Designing a minibinder against an HTH iclR-type domain-containing protein

The target is an HTH iclR-type domain-containing protein from an Actinomycetota bacterium.

Target sequence: MSRGHGRNQRRAVELLAADERAREEGLPPAALRRALGLDRSNARRLVRSLIARGDLEWATDAETGAPHVKLTFWTCLRVVMQRERYRDEPEPVKRYP

Starting binder sequence: DSDEDREELQKALRGHQKFKREMDKEMKKMLRGYLKAVKKFLESDDEEEREKLLDEMQKFLIEAPEFMEKNIKEQERISKLVDDFEESEDEEEE

This is the structural model for those sequences.
């Protein structure tokens, strides 16, 4: 897990945990890809690695049937518990306005 | 062929929804049972009862990883179908 895309793995989890809608409904893979600035090949690899790790699972859009990715129950729980423990954690040194 | 890959994905996603409902239900049942066993263990003075409760808690610790593995394999199956569909759609688009 010390690969060069570990930062993107963390960013993906953060995006999918960002609000209740993202946690409950997930995101289309294309939306996740665009938010992370990844090409399709790298995004597919990222999603597969997170699934293999047990962080992501597939879901469907209730209206269209289109595939979404979302956090698994366990990862969602872990992120919420970590936010309670580290709620005042400062932004990284690269933060901008 | 893009239409064929789309149909296969849609069929798989319908089965996946059923799989997910059943796995989530069973996982929640197991977790609730585990937490109940822990509570009873902490409240019990009866050594025989405490041993039975430890066995129940240990069963959860063995079974939960098995559920996780099963879920991961299903997600990997769906991932391949999503990738196949997206790849065939890209070829037809361009």
């Amino acid at each position: 897990m010390s690969r060069g895309h570990g930062r993107n793995q963390r960013r993906a989890v953060e995006l999918l945990a960002a609000d209740e809608r993202a946690r409950e409904e997930g995101l289309p893979p294309a939306a996740l890809r665009r938010a992370l600035g990844l090409d399709r090949s790298n995004a597919r690899r990222l999603v597969r690695s997170l699934i293999a790790r047990g962080d992501l699972e597939w879901a469907t859009d209730a209206e269209t049937g289109a595939p979404h990715v979302k956090l698994t129950f366990w990862t969602c729980l872990r992120v919420v518990m970590q936010r309670e423990r580290y709620r005042d954690e400062p932004e990284p040194v690269k933060r901008y306005p | 062929d893009s239409d064929e890959d789309r149909e296969e994905l849609q069929k798989a996603l319908r089965g996946h929804q059923k799989f997910k409902r059943e796995m989530d239900k069973e996982m929640k049942k197991m977790l609730r049972g585990y937490l109940k066993a822990v509570k009873k263990f902490l409240e019990s003075d009866d050594e025989e009862e405490r041993e039975k409760l430890l066995d129940e808690m240990q069963k959860f610790l063995i079974e939960a990883p098995e559920f996780m593995e099963k879920n991961i394999k299903e997600q990997e199956r769906i991932s391949k179908l999503v990738d196949d569909f997206e790849e065939s759609e890209d070829e037809e688009e361009e």

Every structure and effect described here comes from a computer prediction of the interface, not from measurement.

1. When L31Y+I78F+V82I is applied, contact with the target is predicted to weaken. Binder Tyr31 keeps the leucine's contacts with target Phe73 and Trp74 and adds Leu77, while binder Phe78 and Ile82 still lie against target Trp58. Elsewhere, binder Met68 and Asn71 gain contacts, but Gln17 loses its hydrogen bond to target Thr60 and the Gln75 backbone loses one to Trp58. The larger side chains may shift the helices enough to disturb these bonds. The starting design remains the running best.

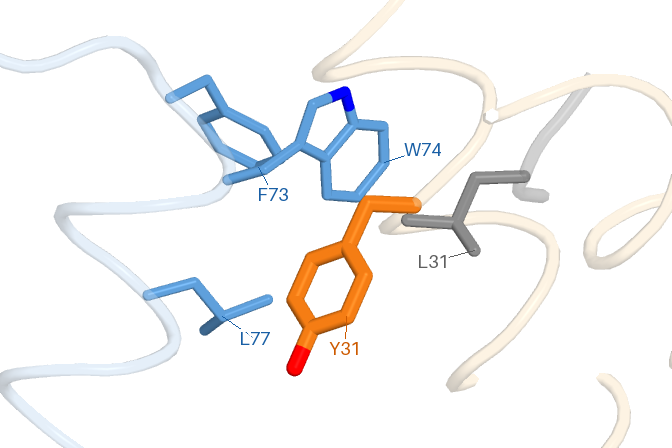
L31Y beside target Phe73, Trp74 and Leu77, with the old side chain gray, the new one orange and target residues blue. Throughout, dashed lines are the polar contacts of just the one model drawn; the description keeps to bonds found in a majority of the models.

2. The E63Q+S79G+E86D change hurts predicted binding. Binder position 63 has no lasting contact before or after. Binder Ser79 both hydrogen-bonds to and rests against target Trp58, which glycine only grazes. Shortening binder Glu86 to aspartate costs its salt bridge with target Arg44. Either loss could matter, as could glycine's tendency to destabilize a helix.

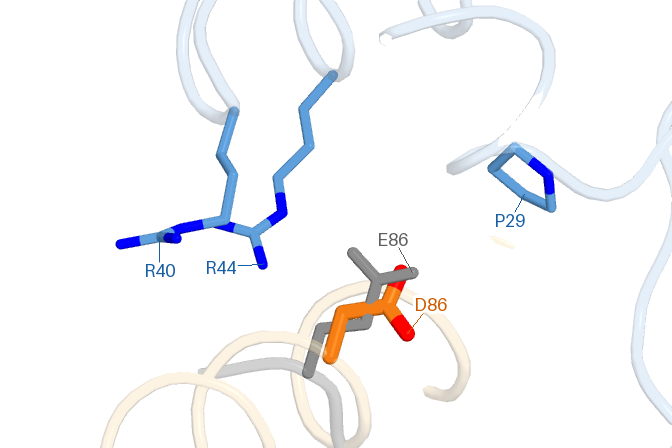
E86D with target Pro29, Arg40 and Arg44.

3. Following S79G+V82T+D83G, the modelled complex shows severely impaired binding. The binder cannot be placed reliably, so we can reason only from the old contacts. On its second helix, Ser79 and Val82 meet target Trp58, and Asp83 pairs with target Arg44 and Arg48. Removing that charge, making position 82 more polar and adding two glycines probably undermines both the helix and its binding face.

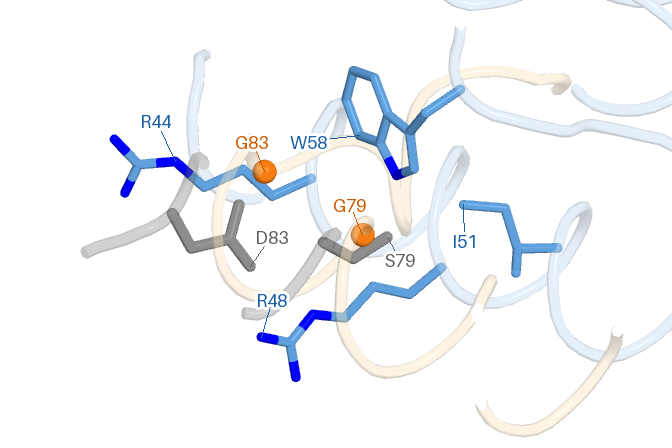
S79G and D83G, with the variant overlaid on the earlier design's pose, near target Arg44, Arg48, Ile51 and Trp58.

4. Carrying L13W+K80Y+V82G, the binder is expected to bind far worse than the running best. No trustworthy arrangement of the complex emerges. Before the swaps, binder Leu13 and Val82 approach target Pro67 from different helices, while binder Lys80 only brushes target Arg48. Tryptophan may crowd the patch around Pro67, and glycine may leave a hollow in it.

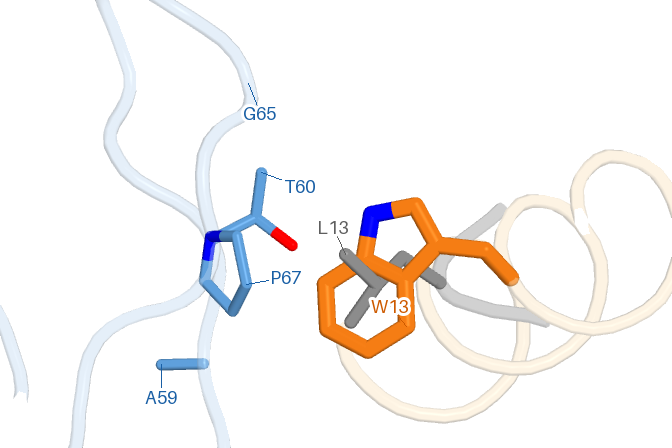
L13W among target Ala59, Thr60, Gly65 and Pro67.

5. When L31K+I72F+V82N is applied, contact with the target is predicted to weaken sharply, and the binder's position becomes uncertain. All three original side chains make nonpolar contacts: Leu31 with target Phe73 and Trp74, Ile72 with target Ala52 and Gly54, and Val82 with target Trp58 and Pro67. Burying lysine or asparagine without polar partners is likely costly, and phenylalanine may not fit where isoleucine does.

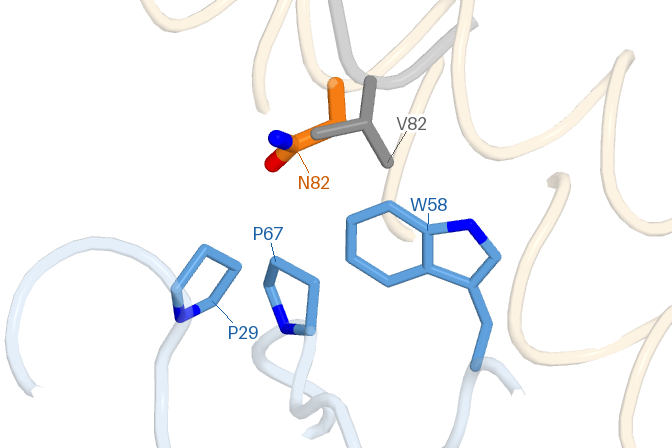
V82N with target Pro29, Trp58 and Pro67.

6. The K20Y+I78W+D90A change greatly hurts computed binding, leaving no dependable structure to inspect. In the running best, binder Lys20 forms a salt bridge with target Glu57, and binder Asp90 pairs with target Arg40 and Arg44. Neither replacement is charged, so lost attraction is a plausible cause. The binder's new Trp78 may also be too bulky beside target Trp58.

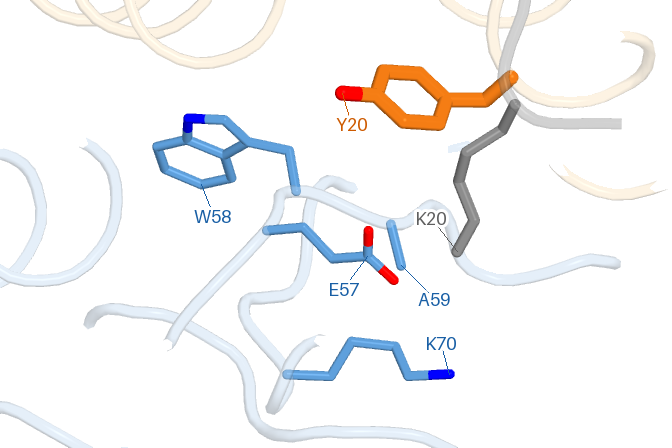
K20Y near target Glu57, Trp58, Ala59 and Lys70.

7. Following L13Y+Q75E+E87T+D90L, the complex shows much poorer predicted binding, and its geometry is unresolved. Binder Gln75 ordinarily hydrogen-bonds to the backbone of target Trp58 and lies against target Ile51 and Glu57. Glutamate lacks the amide's hydrogen-bond donor and could repel Glu57. The variant also enlarges binder residue 13 and removes acids near target Arg44, so no single swap can be blamed.

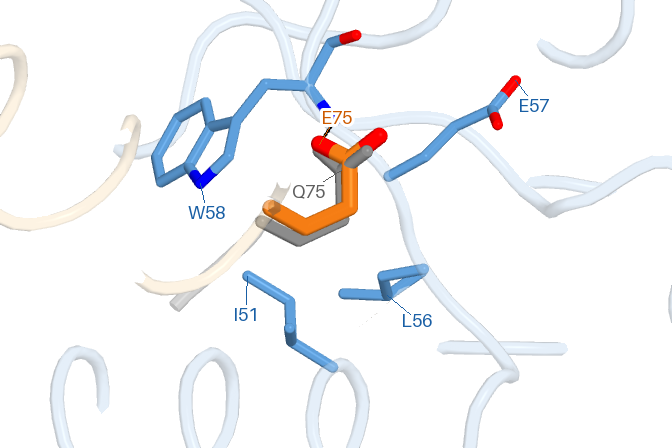
Q75E with target Ile51, Leu56, Glu57 and Trp58.

8. Carrying I78Y+E86M+E87D, the binder is predicted to bind much worse than the running best, with no well-defined placement. Methionine cannot keep the salt bridge from binder Glu86 to target Arg44, and tyrosine adds bulk where binder Ile78 meets target Trp58. These seem likelier causes than the swap at binder Glu87, which hardly reaches Arg44 and keeps its charge.

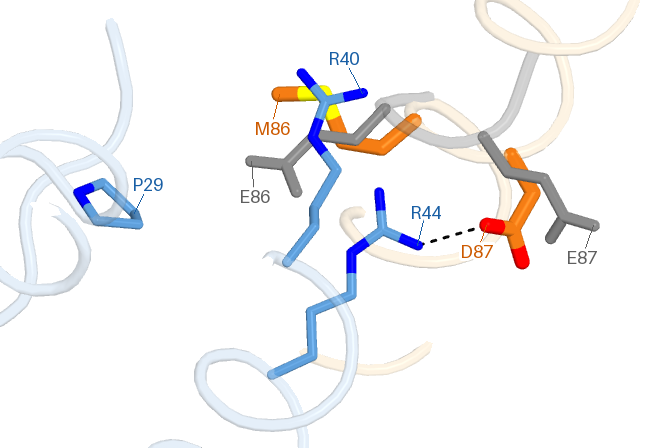
E86M and E87D beside target Pro29, Arg40 and Arg44.

9. When L9I+I78L+E86Y is applied, contact with the target is expected to weaken. Binder residue 9 loses its faint contact with target Pro67, and binder Leu78 only skims target Trp58. Binder Tyr86 trades a salt bridge for packing against target Pro29 and Pro67 and a backbone hydrogen bond to Arg44. Binder His16 and Gln75 each lose an interaction with Trp58, and Asp83 loses its bridge to Arg44. New contacts from binder Met68 and Glu93 apparently do not compensate.

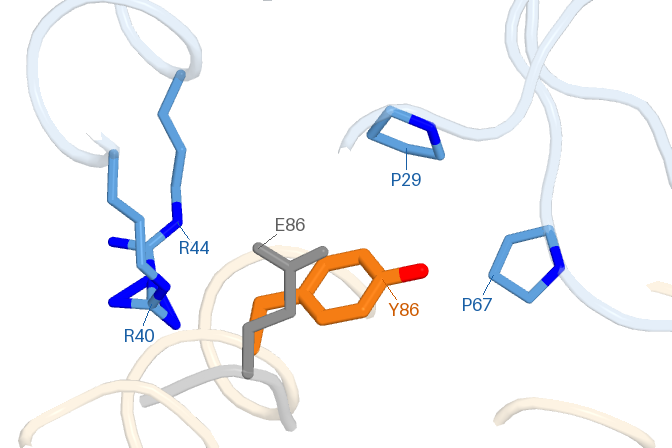
E86Y among target Pro29, Arg40, Arg44 and Pro67.

10. The L13V+K20H+L31V change badly hurts modelled binding, and no reliable complex results. All three swaps fall on the binder's first helix. Valine is shorter than leucine and less suited to a helix, so it may fail to reach target Pro67 from position 13, or target Phe73 and Trp74 from position 31. Histidine, mostly neutral, is probably a poorer partner than lysine for target Glu57.

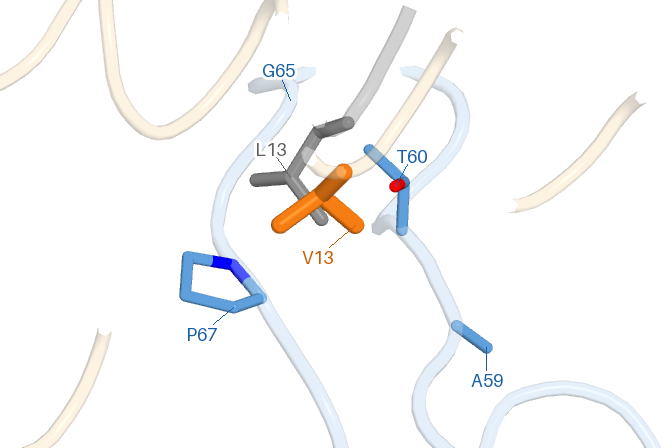
L13V with target Ala59, Thr60, Gly65 and Pro67.

11. Following L13A+K20N+E86D, the complex shows greatly impaired binding in the prediction. The new contacts are too uncertain to read. Alanine offers less surface to target Thr60 and Pro67, asparagine cannot form a salt bridge with target Glu57, and aspartate may fall short of target Arg44, as in variant 2. The starting design is still the running best.

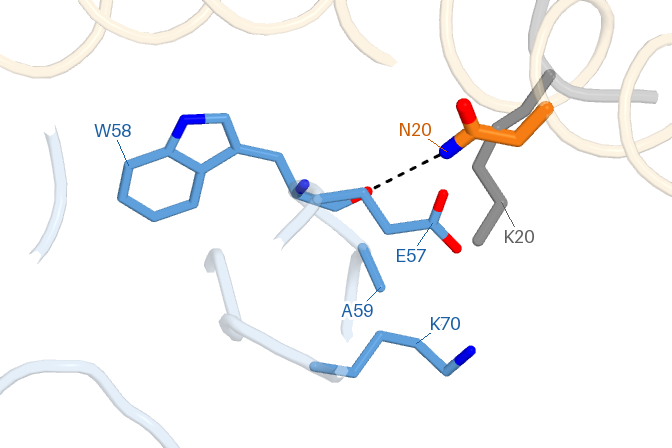
K20N beside target Glu57, Trp58, Ala59 and Lys70.

12. Carrying M27S+D83E+E87D, the binder is predicted to bind better than the running best. Binder Ser27 touches target Trp74, as methionine did. Binder Glu83 keeps the salt bridge to target Arg48 and still lies against target Arg44, now with a backbone hydrogen bond in place of a bridge. Binder Asp87 gains a bridge to Arg44, while Asp90 loses its own. Net charge is unchanged, so better placement of the acids may explain the gain, though Ser27 could contribute. All three swaps are carried forward.

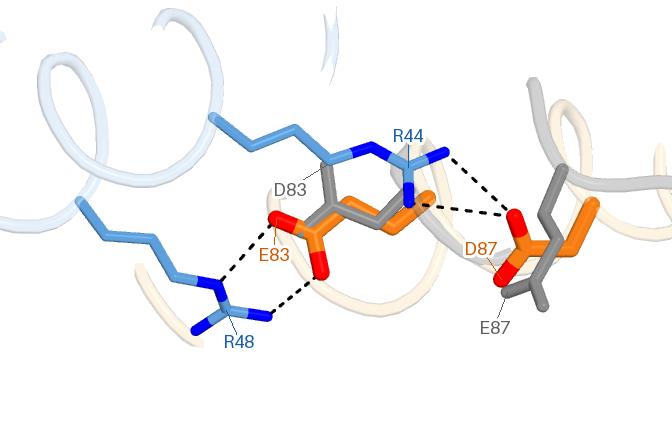
D83E and E87D with target Arg44 and Arg48.

13. When H16N+Y34W+A64R+M68I is applied, contact with the target is expected to strengthen. Binder Asn16 keeps the hydrogen bond to the target's Trp58 backbone but gives up histidine's packing. Binder Ile68 settles against target Trp74, which methionine only grazed. Binder Arg64 lightly touches target Ala52, Arg53 and Gly54, and position 34 still has no persistent contact. Binder Gln10 and Lys20 gain hydrogen bonds to the target backbone at Gly65 and Trp58, respectively, while contacts with target Thr60 are lost. The added packing and bonds plausibly outweigh the losses, and this variant becomes the running best.

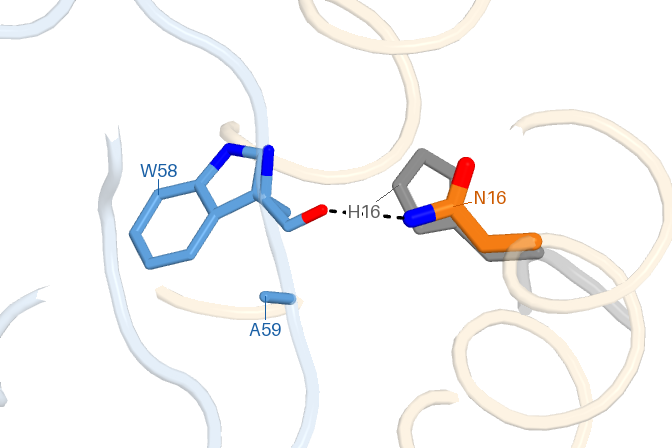
H16N beside target Trp58 and Ala59.

14. The L13Y+K28P+D90K change severely hurts predicted binding. Binder Tyr13 reaches target Thr60 as well as Pro67, and binder Trp34 gains packing around target Trp74. However, binder Pro28 loses lysine's contact with target Phe73, Gln10 loses its hydrogen bond, and Lys90 puts a positive charge beside target Arg40, where there was a salt bridge. Repulsion and a proline within the first helix are likely causes. These swaps are dropped.

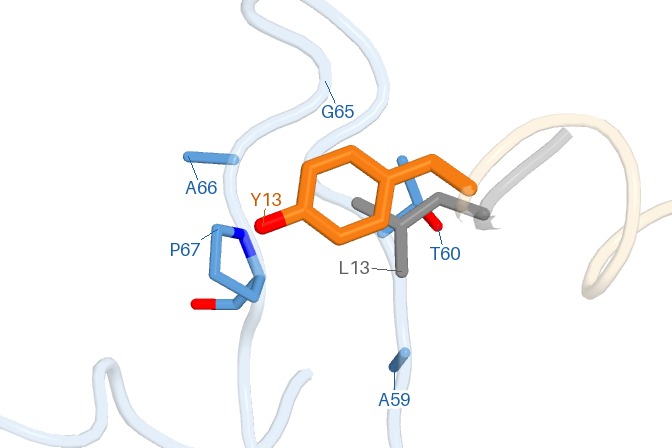
L13Y among target Ala59, Thr60, Gly65, Ala66 and Pro67.

15. Following K28M+L54E+E66K, the modelled complex shows improved binding. Binder Met28 rests against target Phe73 as lysine did, and an uncharged side chain may suit that ring better. Binder positions 54 and 66 make no lasting contact before or after. At target Trp74, binder Arg64 gains packing and binder Met30 loses it. The contacts do not clearly explain the gain. All three swaps join the running best.

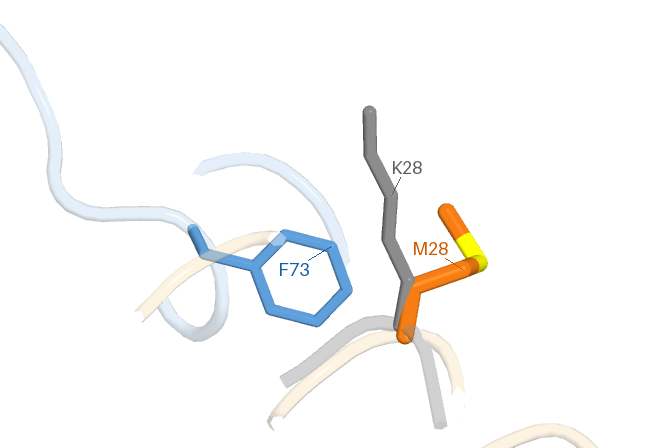
K28M with target Phe73.

16. Carrying E4K+L31N+I78V, the binder is expected to bind far worse than the running best. Binder position 4 stays out of the interface, and Val78 still meets target Trp58. Binder Asn31 loses the leucine's packing against target Trp74 and Leu77, and binder Ser27 no longer sits against target Phe73. Uncovering this hydrophobic patch is the likeliest explanation, although no swap is tested alone.

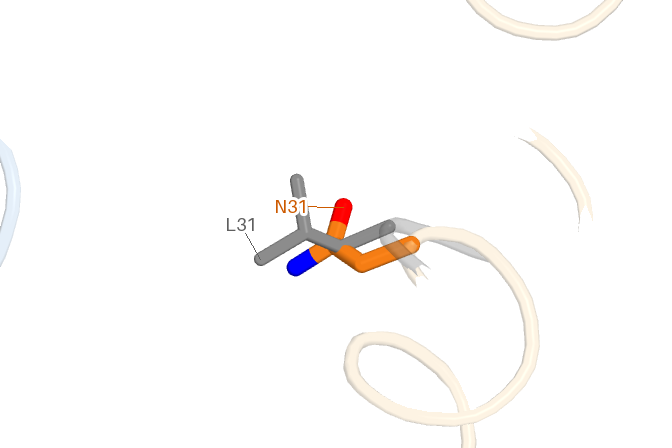
L31N, with the old binder overlaid on the new pose.

17. When L9E+F60K+Q75E+E83K is applied, contact with the target is predicted to weaken greatly, and the binder has no convincing placement. Lysine replaces binder Phe60, which lay against target Trp74, and binder Glu83, which paired with target Arg48. The new glutamates occupy positions that were near target Pro67 and Glu57. Charge on nonpolar surfaces and repulsion between like charges probably both contribute.

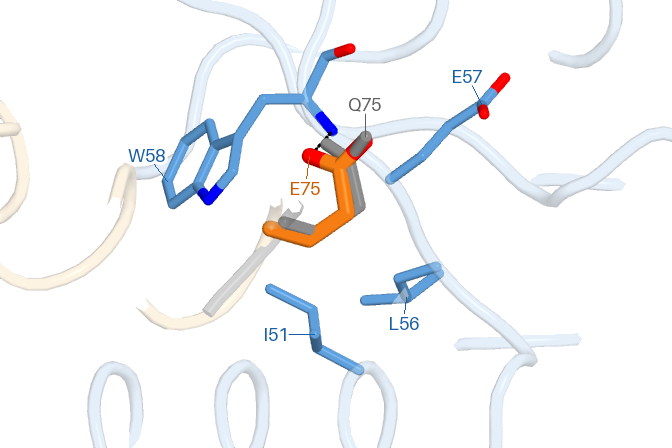
Q75E near target Ile51, Leu56, Glu57 and Trp58.

The best design overall is variant 15, which carries H16N+M27S+K28M+Y34W+L54E+A64R+E66K+M68I+D83E+E87D. It is predicted to bind far better than the starting design, and its interface is modelled with confidence.

Final binder sequence: DSDEDREELQKALRGNQKFKREMDKESMKMLRGWLKAVKKFLESDDEEEREKLEDEMQKFLIERPKFIEKNIKEQERISKLVEDFEDSEDEEEE

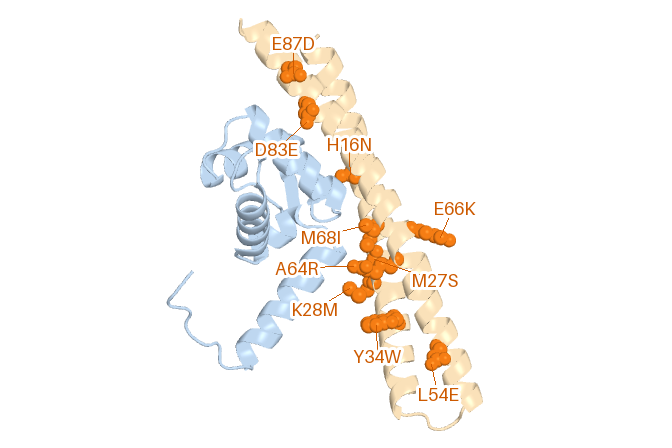
The whole final complex, with the target pale blue, the binder pale orange and side chains that differ from the start as orange spheres.

What does this target want from a binder? Since the swaps always come in groups, preferences at single positions are inferences. Around target Trp58 and Pro67, the predictions favor aliphatic side chains of moderate size, namely binder Leu13, Ile78 and Val82, with Ser79 alongside and Ile72 against target Ala52 and Gly54. They also favor hydrogen-bonding partners for the target backbone at binder positions 10, 16, 20 and 75, with Lys20 offering a positive charge to target Glu57.

Over target Phe73, Trp74 and Leu77, the predictions favor a largely nonpolar cover of binder Met28, Leu31, Phe60 and Ile68, joined by Ser27 and Arg64. Opposite target Arg40, Arg44 and Arg48, they favor a row of acids whose lengths appear to matter: binder Glu83, Glu86, Asp87 and Asp90.

The predictions disfavor variants that neutralize or reverse those acids, put glutamate at binder position 75, bring aromatic bulk to 13 or 78, make 31 or 82 polar, or introduce glycine or proline into the contacting helices.